Client: The target is the bacterial chemotaxis protein CheX: MQVNSEQAILESASRVFETSAFLSVAPLHGNEELADPDQSATMTFRGAAAGRVSLRVSSEMLDMIANNLLEPSEDPNEQAQRRGDVLKEMLNMLCGNLLTEFFGAEPVFDLSPPELLGNDELPPPSSQDMHRLLMNVEDTLAEVLFEVQERTNC

The starting minibinder is: MKLIRRYKAITEEGEKAELFVYEYENGNLYLIFIDEKTGEKIWERELNKLPNENAAKRLERFVDRKVADYGYEIIER

Consultant: All structures and binding outcomes here are computed predictions, not experimental measurements.

Client: What happens with Arg58 to Gln, in the binder's helix?

Consultant: The modelled interaction gets much stronger. Arg58 lies against target Phe22 and Asn68 and forms a salt bridge with Glu138. Gln keeps those neighbours, hydrogen bonds to Glu138 and adds a hydrogen bond to the Phe22 backbone. Binder Ala55 also meets target Asn68, and binder Phe62 meets target Leu23, so the shorter amide probably allows a closer fit. This design becomes the incumbent.

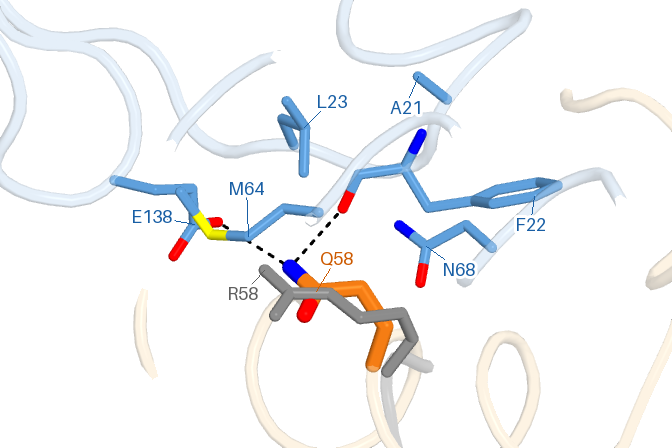
Arg58 to Gln near target Phe22, Asn68 and Glu138, with the old side chain gray, the new one orange and target residues blue. The close-ups each come from a single predicted structure, whose polar contacts are dashed; the text follows the consensus of the predictions, so the two can differ.

Client: And Ala17 to Gly, in the binder's second strand?

Consultant: It is predicted to bind much worse. Neither residue has a steady target contact, but binder Ala55 loses target Asn68. Glycine generally destabilizes strands, so the effect may come through the fold.

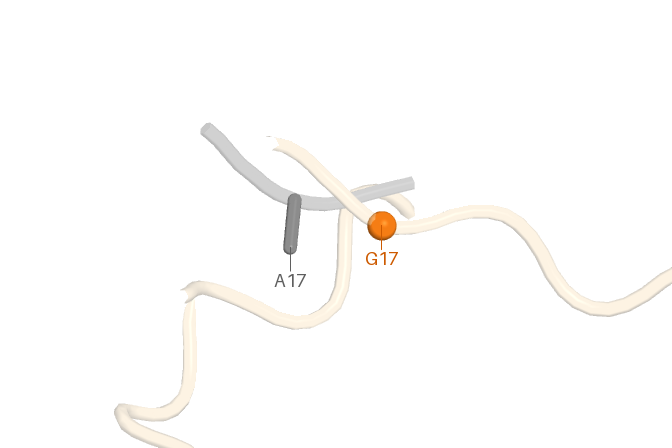
Ala17 to Gly, with no target residue close enough to draw.

Client: What about Lys49 to Leu, in a binder loop?

Consultant: The calculation strongly disfavors it. Lys49 only grazes target Phe22, and Leu makes no lasting contact. The binder's helix gains contacts, but binder Pro51 leaves target Leu69 and binder Asn52 loses hydrogen bonds to the backbone of target Asn67 and Leu70. The loop seems to shift.

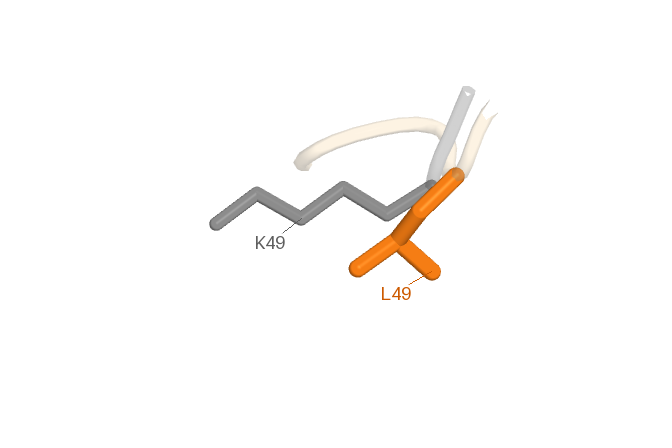
Lys49 to Leu, with no target residue near enough to show.

Client: How does Arg45 to Leu fare, in the binder's fourth strand?

Consultant: A weaker binder is expected. Arg45 forms salt bridges with target Glu11 and Glu18, though it sits near the like-charged Arg15. Leu merely brushes target Glu18 and Thr19. The bridges go, but that alone doesn't establish the cause.

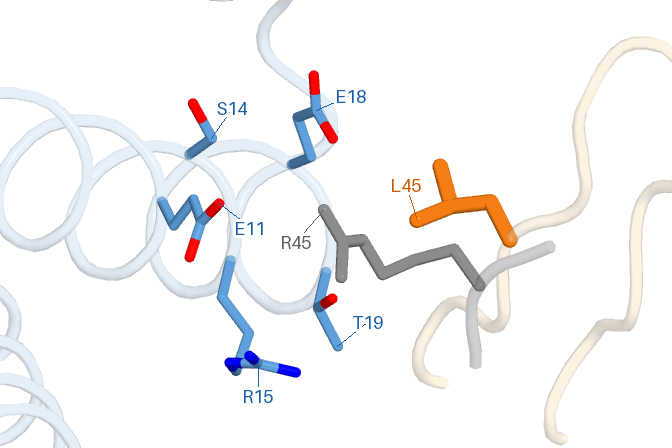
Arg45 to Leu near target Glu11, Arg15, Glu18 and Thr19.

Client: What does Lys66 to Ile do in the binder's helix?

Consultant: It makes the modelled interaction much weaker. Lys66 pairs with the charge of target Glu18, which the short, nonpolar Ile hardly reaches. A new contact between binder Leu47 and target Thr19 apparently cannot replace that salt bridge.

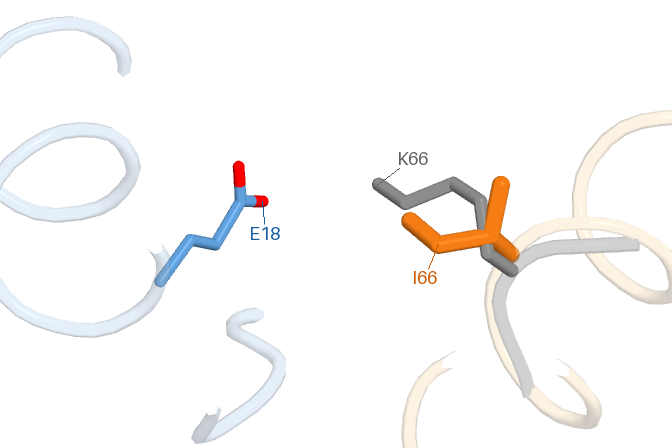
Lys66 to Ile beside target Glu18.

Client: And Asp69 to Gln, further along that helix?

Consultant: This design is predicted to bind better. Asp69 has no steady target contact, whereas Gln reaches target Ala26. Binder Lys66 gains a hydrogen bond to the target Val25 backbone, while binder Asn48 and Arg65 settle against target Phe22 and Glu138 respectively. Extra reach and the removal of a negative charge may both help. The new incumbent carries Gln58 and Gln69.

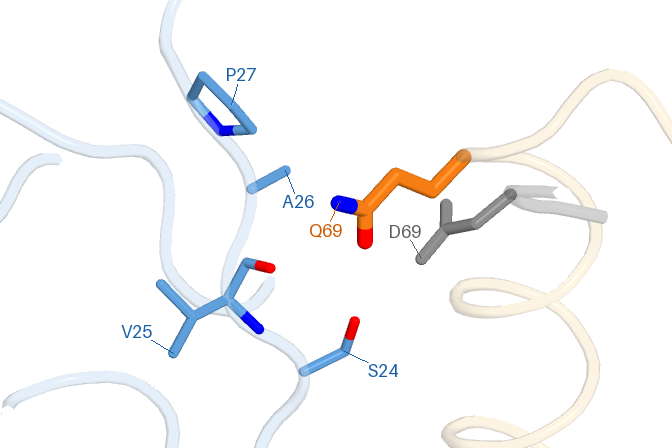
Asp69 to Gln alongside target Ser24, Val25, Ala26 and Pro27.

Client: What about binder Arg45 to Glu?

Consultant: It is heavily disfavored by the calculation. The salt bridges to target Glu11 and Glu18 vanish, leaving a faint touch on Thr19. Binder Glu46 loses its backbone hydrogen bond to that threonine, and binder Asn48 and Phe62 lose contacts too. Repulsion from the target's glutamates plausibly displaces the strand.

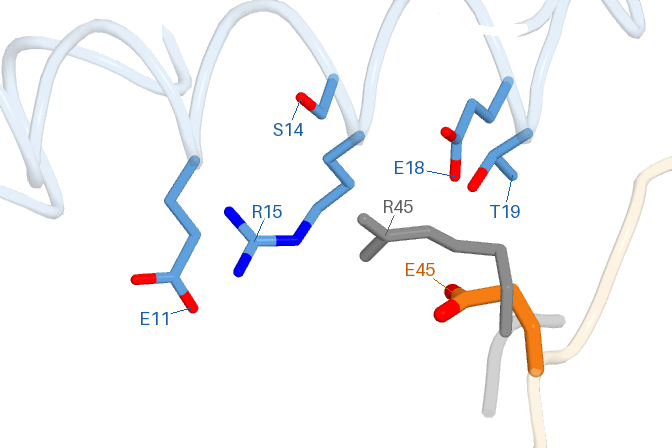
Arg45 to Glu near target Glu11, Glu18 and Thr19.

Client: And binder Arg45 to Val?

Consultant: Predicted binding is about the same, so the incumbent stays. Like Leu, Val gives up the salt bridges and only skims target Glu18 and Thr19, so those bridges appear dispensable. Binder Gln69 takes over the target Val25 hydrogen bond from binder Lys66. Valine suits strands, but the contacts don't explain why it is tolerated when Leu, in an earlier incumbent, is not.

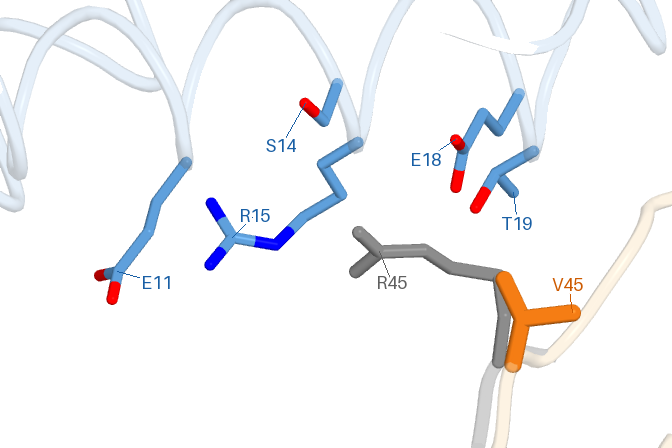
Arg45 to Val near target Glu11, Glu18 and Thr19.

Client: How about Lys37 to Glu, in a binder loop?

Consultant: The modelled interaction is essentially unchanged, and the substitution isn't kept. Neither residue engages the target, which probably makes the charge reversal harmless.

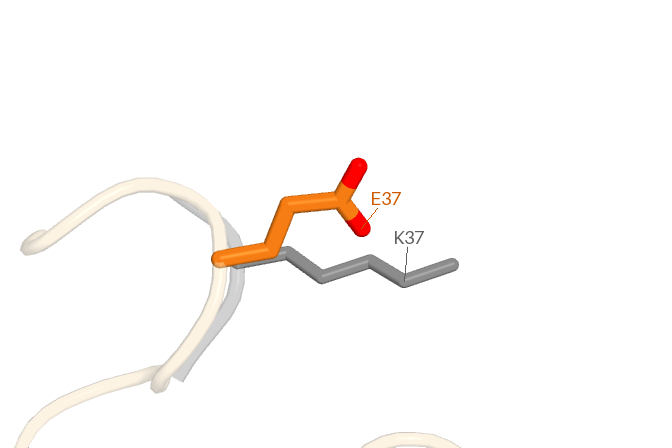
Lys37 to Glu, with no target residue within drawing range.

Client: What comes of Ala55 to Gly, in the binder's helix?

Consultant: A much weaker binder is expected. Ala55 rests its methyl group against target Phe22 and Asn68, while Gly scarcely meets Phe22. Binder Asn48 and Pro51 also lose that ring, and binder Asn54 loses target Asn67, although binder Gln58 gains a hydrogen bond to target Asn68. Glycine likely leaves a gap and loosens the helix.

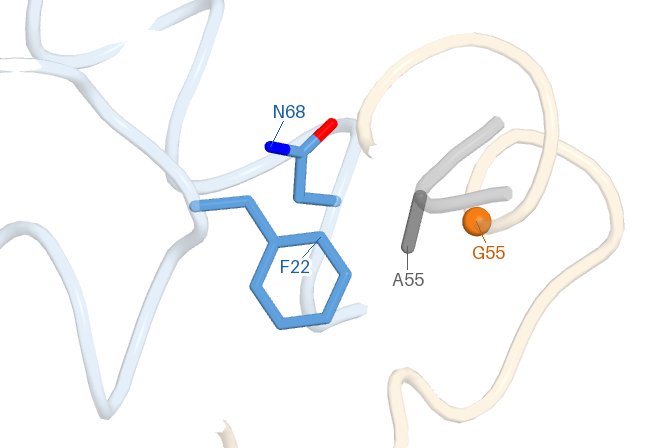
Ala55 to Gly beside target Phe22 and Asn68.

Client: And Asn48 to Val, in the loop after the binder's fourth strand?

Consultant: That is predicted to bind far worse. Val keeps the backbone hydrogen bond to target Thr19 and the Phe22 contact, but leans on Ser20 instead of Thr19. Further away, binder Lys66 and Gln69 let go of target Val25 and Ala26. The branched side chain may alter how the whole binder sits.

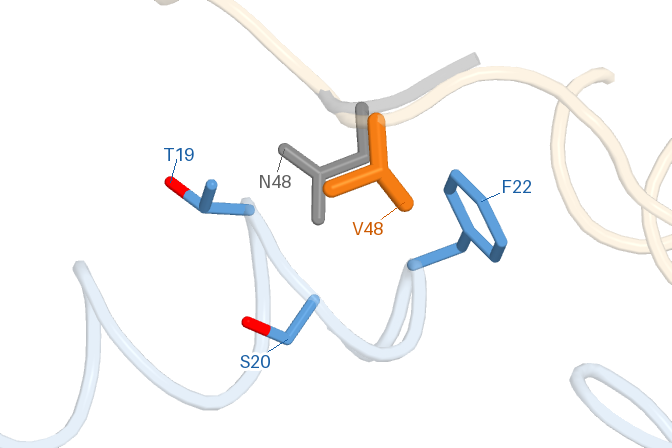
Asn48 to Val next to target Thr19, Ser20 and Phe22.

Client: What about Ile34 to Leu, in the binder's third strand?

Consultant: The calculation has no real preference, so Ile stays. These similar hydrophobic residues both lack steady contact with the target.

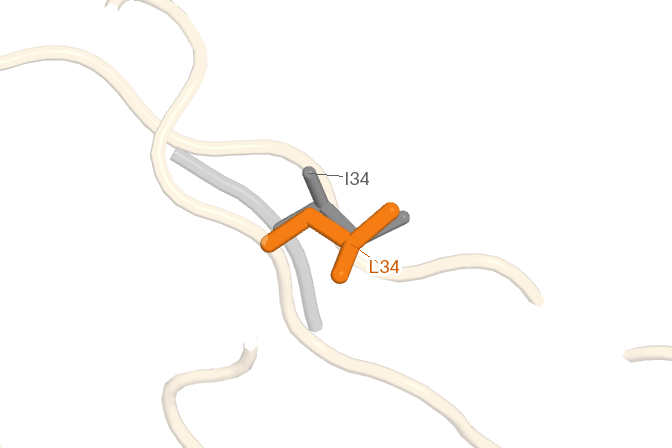
Ile34 to Leu, with no target residue close enough to appear.

Client: How does Arg65 to His do, in the binder's helix?

Consultant: Predicted binding holds about level, and the incumbent remains. Arg65 touches target Ser24 and forms salt bridges with Glu138 and Asp139. His instead hydrogen bonds to Ser24 and Glu138, which seems a fair exchange.

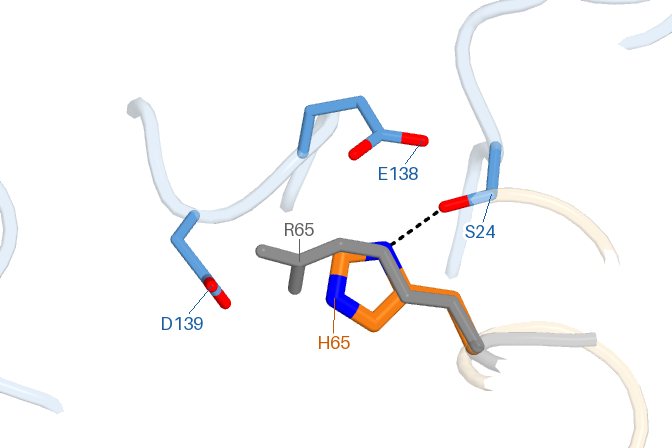
Arg65 to His near target Ser24, Glu138 and Asp139.

Client: And Leu47 to Trp, in the binder's fourth strand?

Consultant: The modelled interaction gets weaker. Trp keeps the contact with target Phe22 and adds a hydrogen bond to the Glu18 backbone, while the target Val25 hydrogen bond passes from binder Lys66 to Gln69. The contacts don't explain the decline, though the bulky ring may be hard to accommodate.

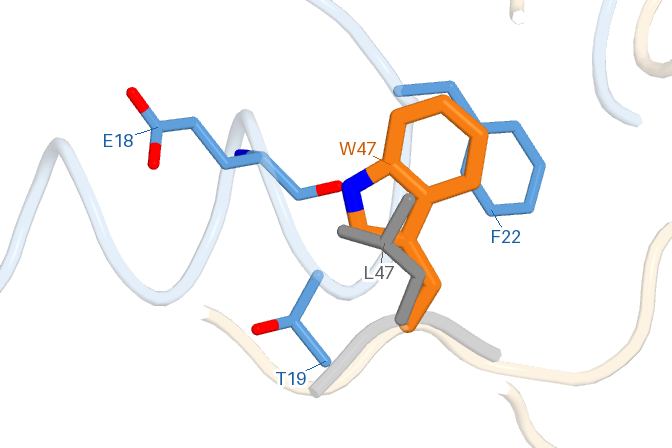
Leu47 to Trp beside target Glu18, Thr19 and Phe22.

Client: What happens with binder Gln58 to Arg?

Consultant: This reversal is predicted to bind much worse. Arg hydrogen bonds to target Asn68 but gives up Gln's links to Phe22 and Glu138. Binder Asn48 leaves target Phe22, and binder Asn52 loses hydrogen bonds to the target's Asn67 and Leu70 backbone. Again the compact amide seems the better fit.

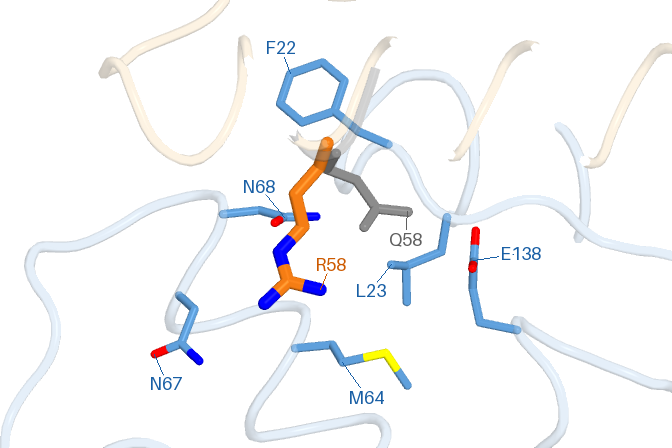
Gln58 to Arg near target Phe22, Asn68 and Glu138.

Client: What about binder Arg45 to Lys?

Consultant: It is expected to bind about as well, and isn't carried forward. Lys keeps the salt bridge with target Glu18 but drops the one with Glu11. Binder Gln69 now hydrogen bonds to target Ser24 and, in place of binder Lys66, to Val25. As with Val, the Glu11 pairing looks optional.

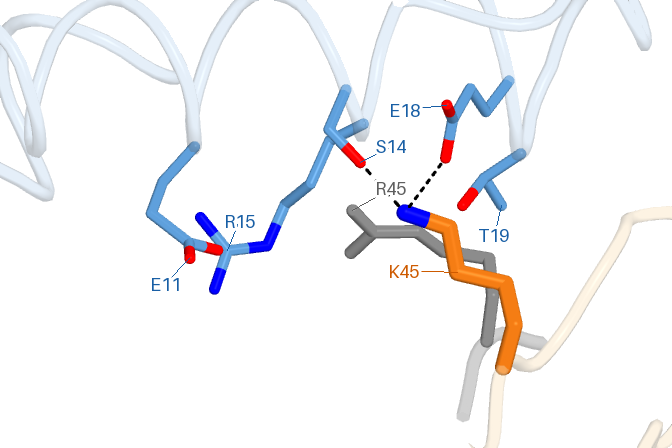
Arg45 to Lys near target Glu11, Arg15 and Glu18.

Client: And Pro51 to Thr, in a binder loop?

Consultant: The calculation disfavors it. Pro51 nestles against target Phe22 and Leu69, and Thr trades both for a hydrogen bond to the Asn68 backbone. Binder Asn48, Phe62 and Arg65 also lose contacts. Proline probably supplies both nonpolar surface and loop rigidity.

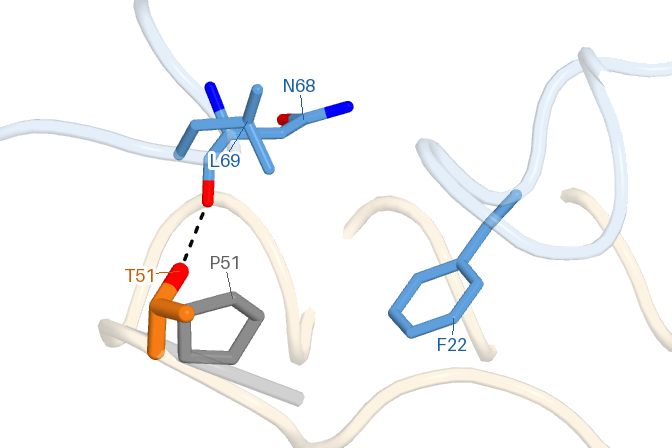
Pro51 to Thr beside target Phe22, Asn68 and Leu69.

Client: Which design is best overall?

Consultant: The one combining Arg58 to Gln and Asp69 to Gln, predicted to bind far better than the start: MKLIRRYKAITEEGEKAELFVYEYENGNLYLIFIDEKTGEKIWERELNKLPNENAAKQLERFVDRKVAQYGYEIIER

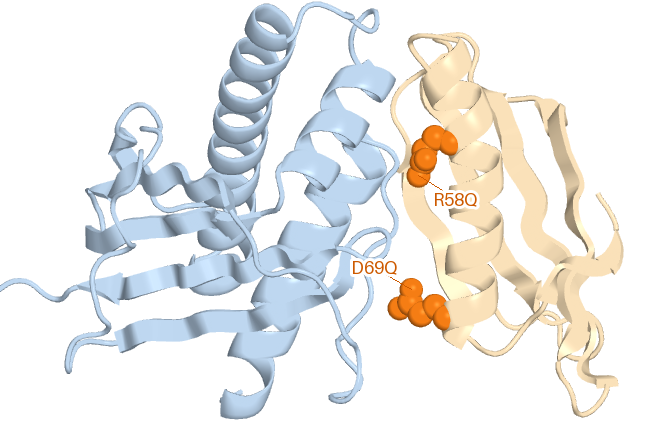
The final complex, with the target pale blue, the binder pale orange and the side chains that differ from the start as orange spheres.

Client: So what does this target want from a binder?

Consultant: The predictions favor a snug enclosure of target Phe22 by binder Leu47, Leu50, Pro51, Ala55 and Phe62, with Gln58 hydrogen bonding to its backbone. Around that, binder Glu46 and Asn48 hold target Thr19 through backbone hydrogen bonds, and binder Asn52 grips the backbone near target Asn68. The predictions also favor a positive Lys66 facing target Glu18, and a neutral Gln69 reaching target Ala26. Binder position 65 accepts Arg or His, and position 45 accepts Arg, Lys or Val.

In the binder, the predictions argue against Glu or Leu at 45, Trp at 47, Val at 48, Leu at 49, Thr at 51, Arg at 58, Ile at 66, and Gly at 17 or 55.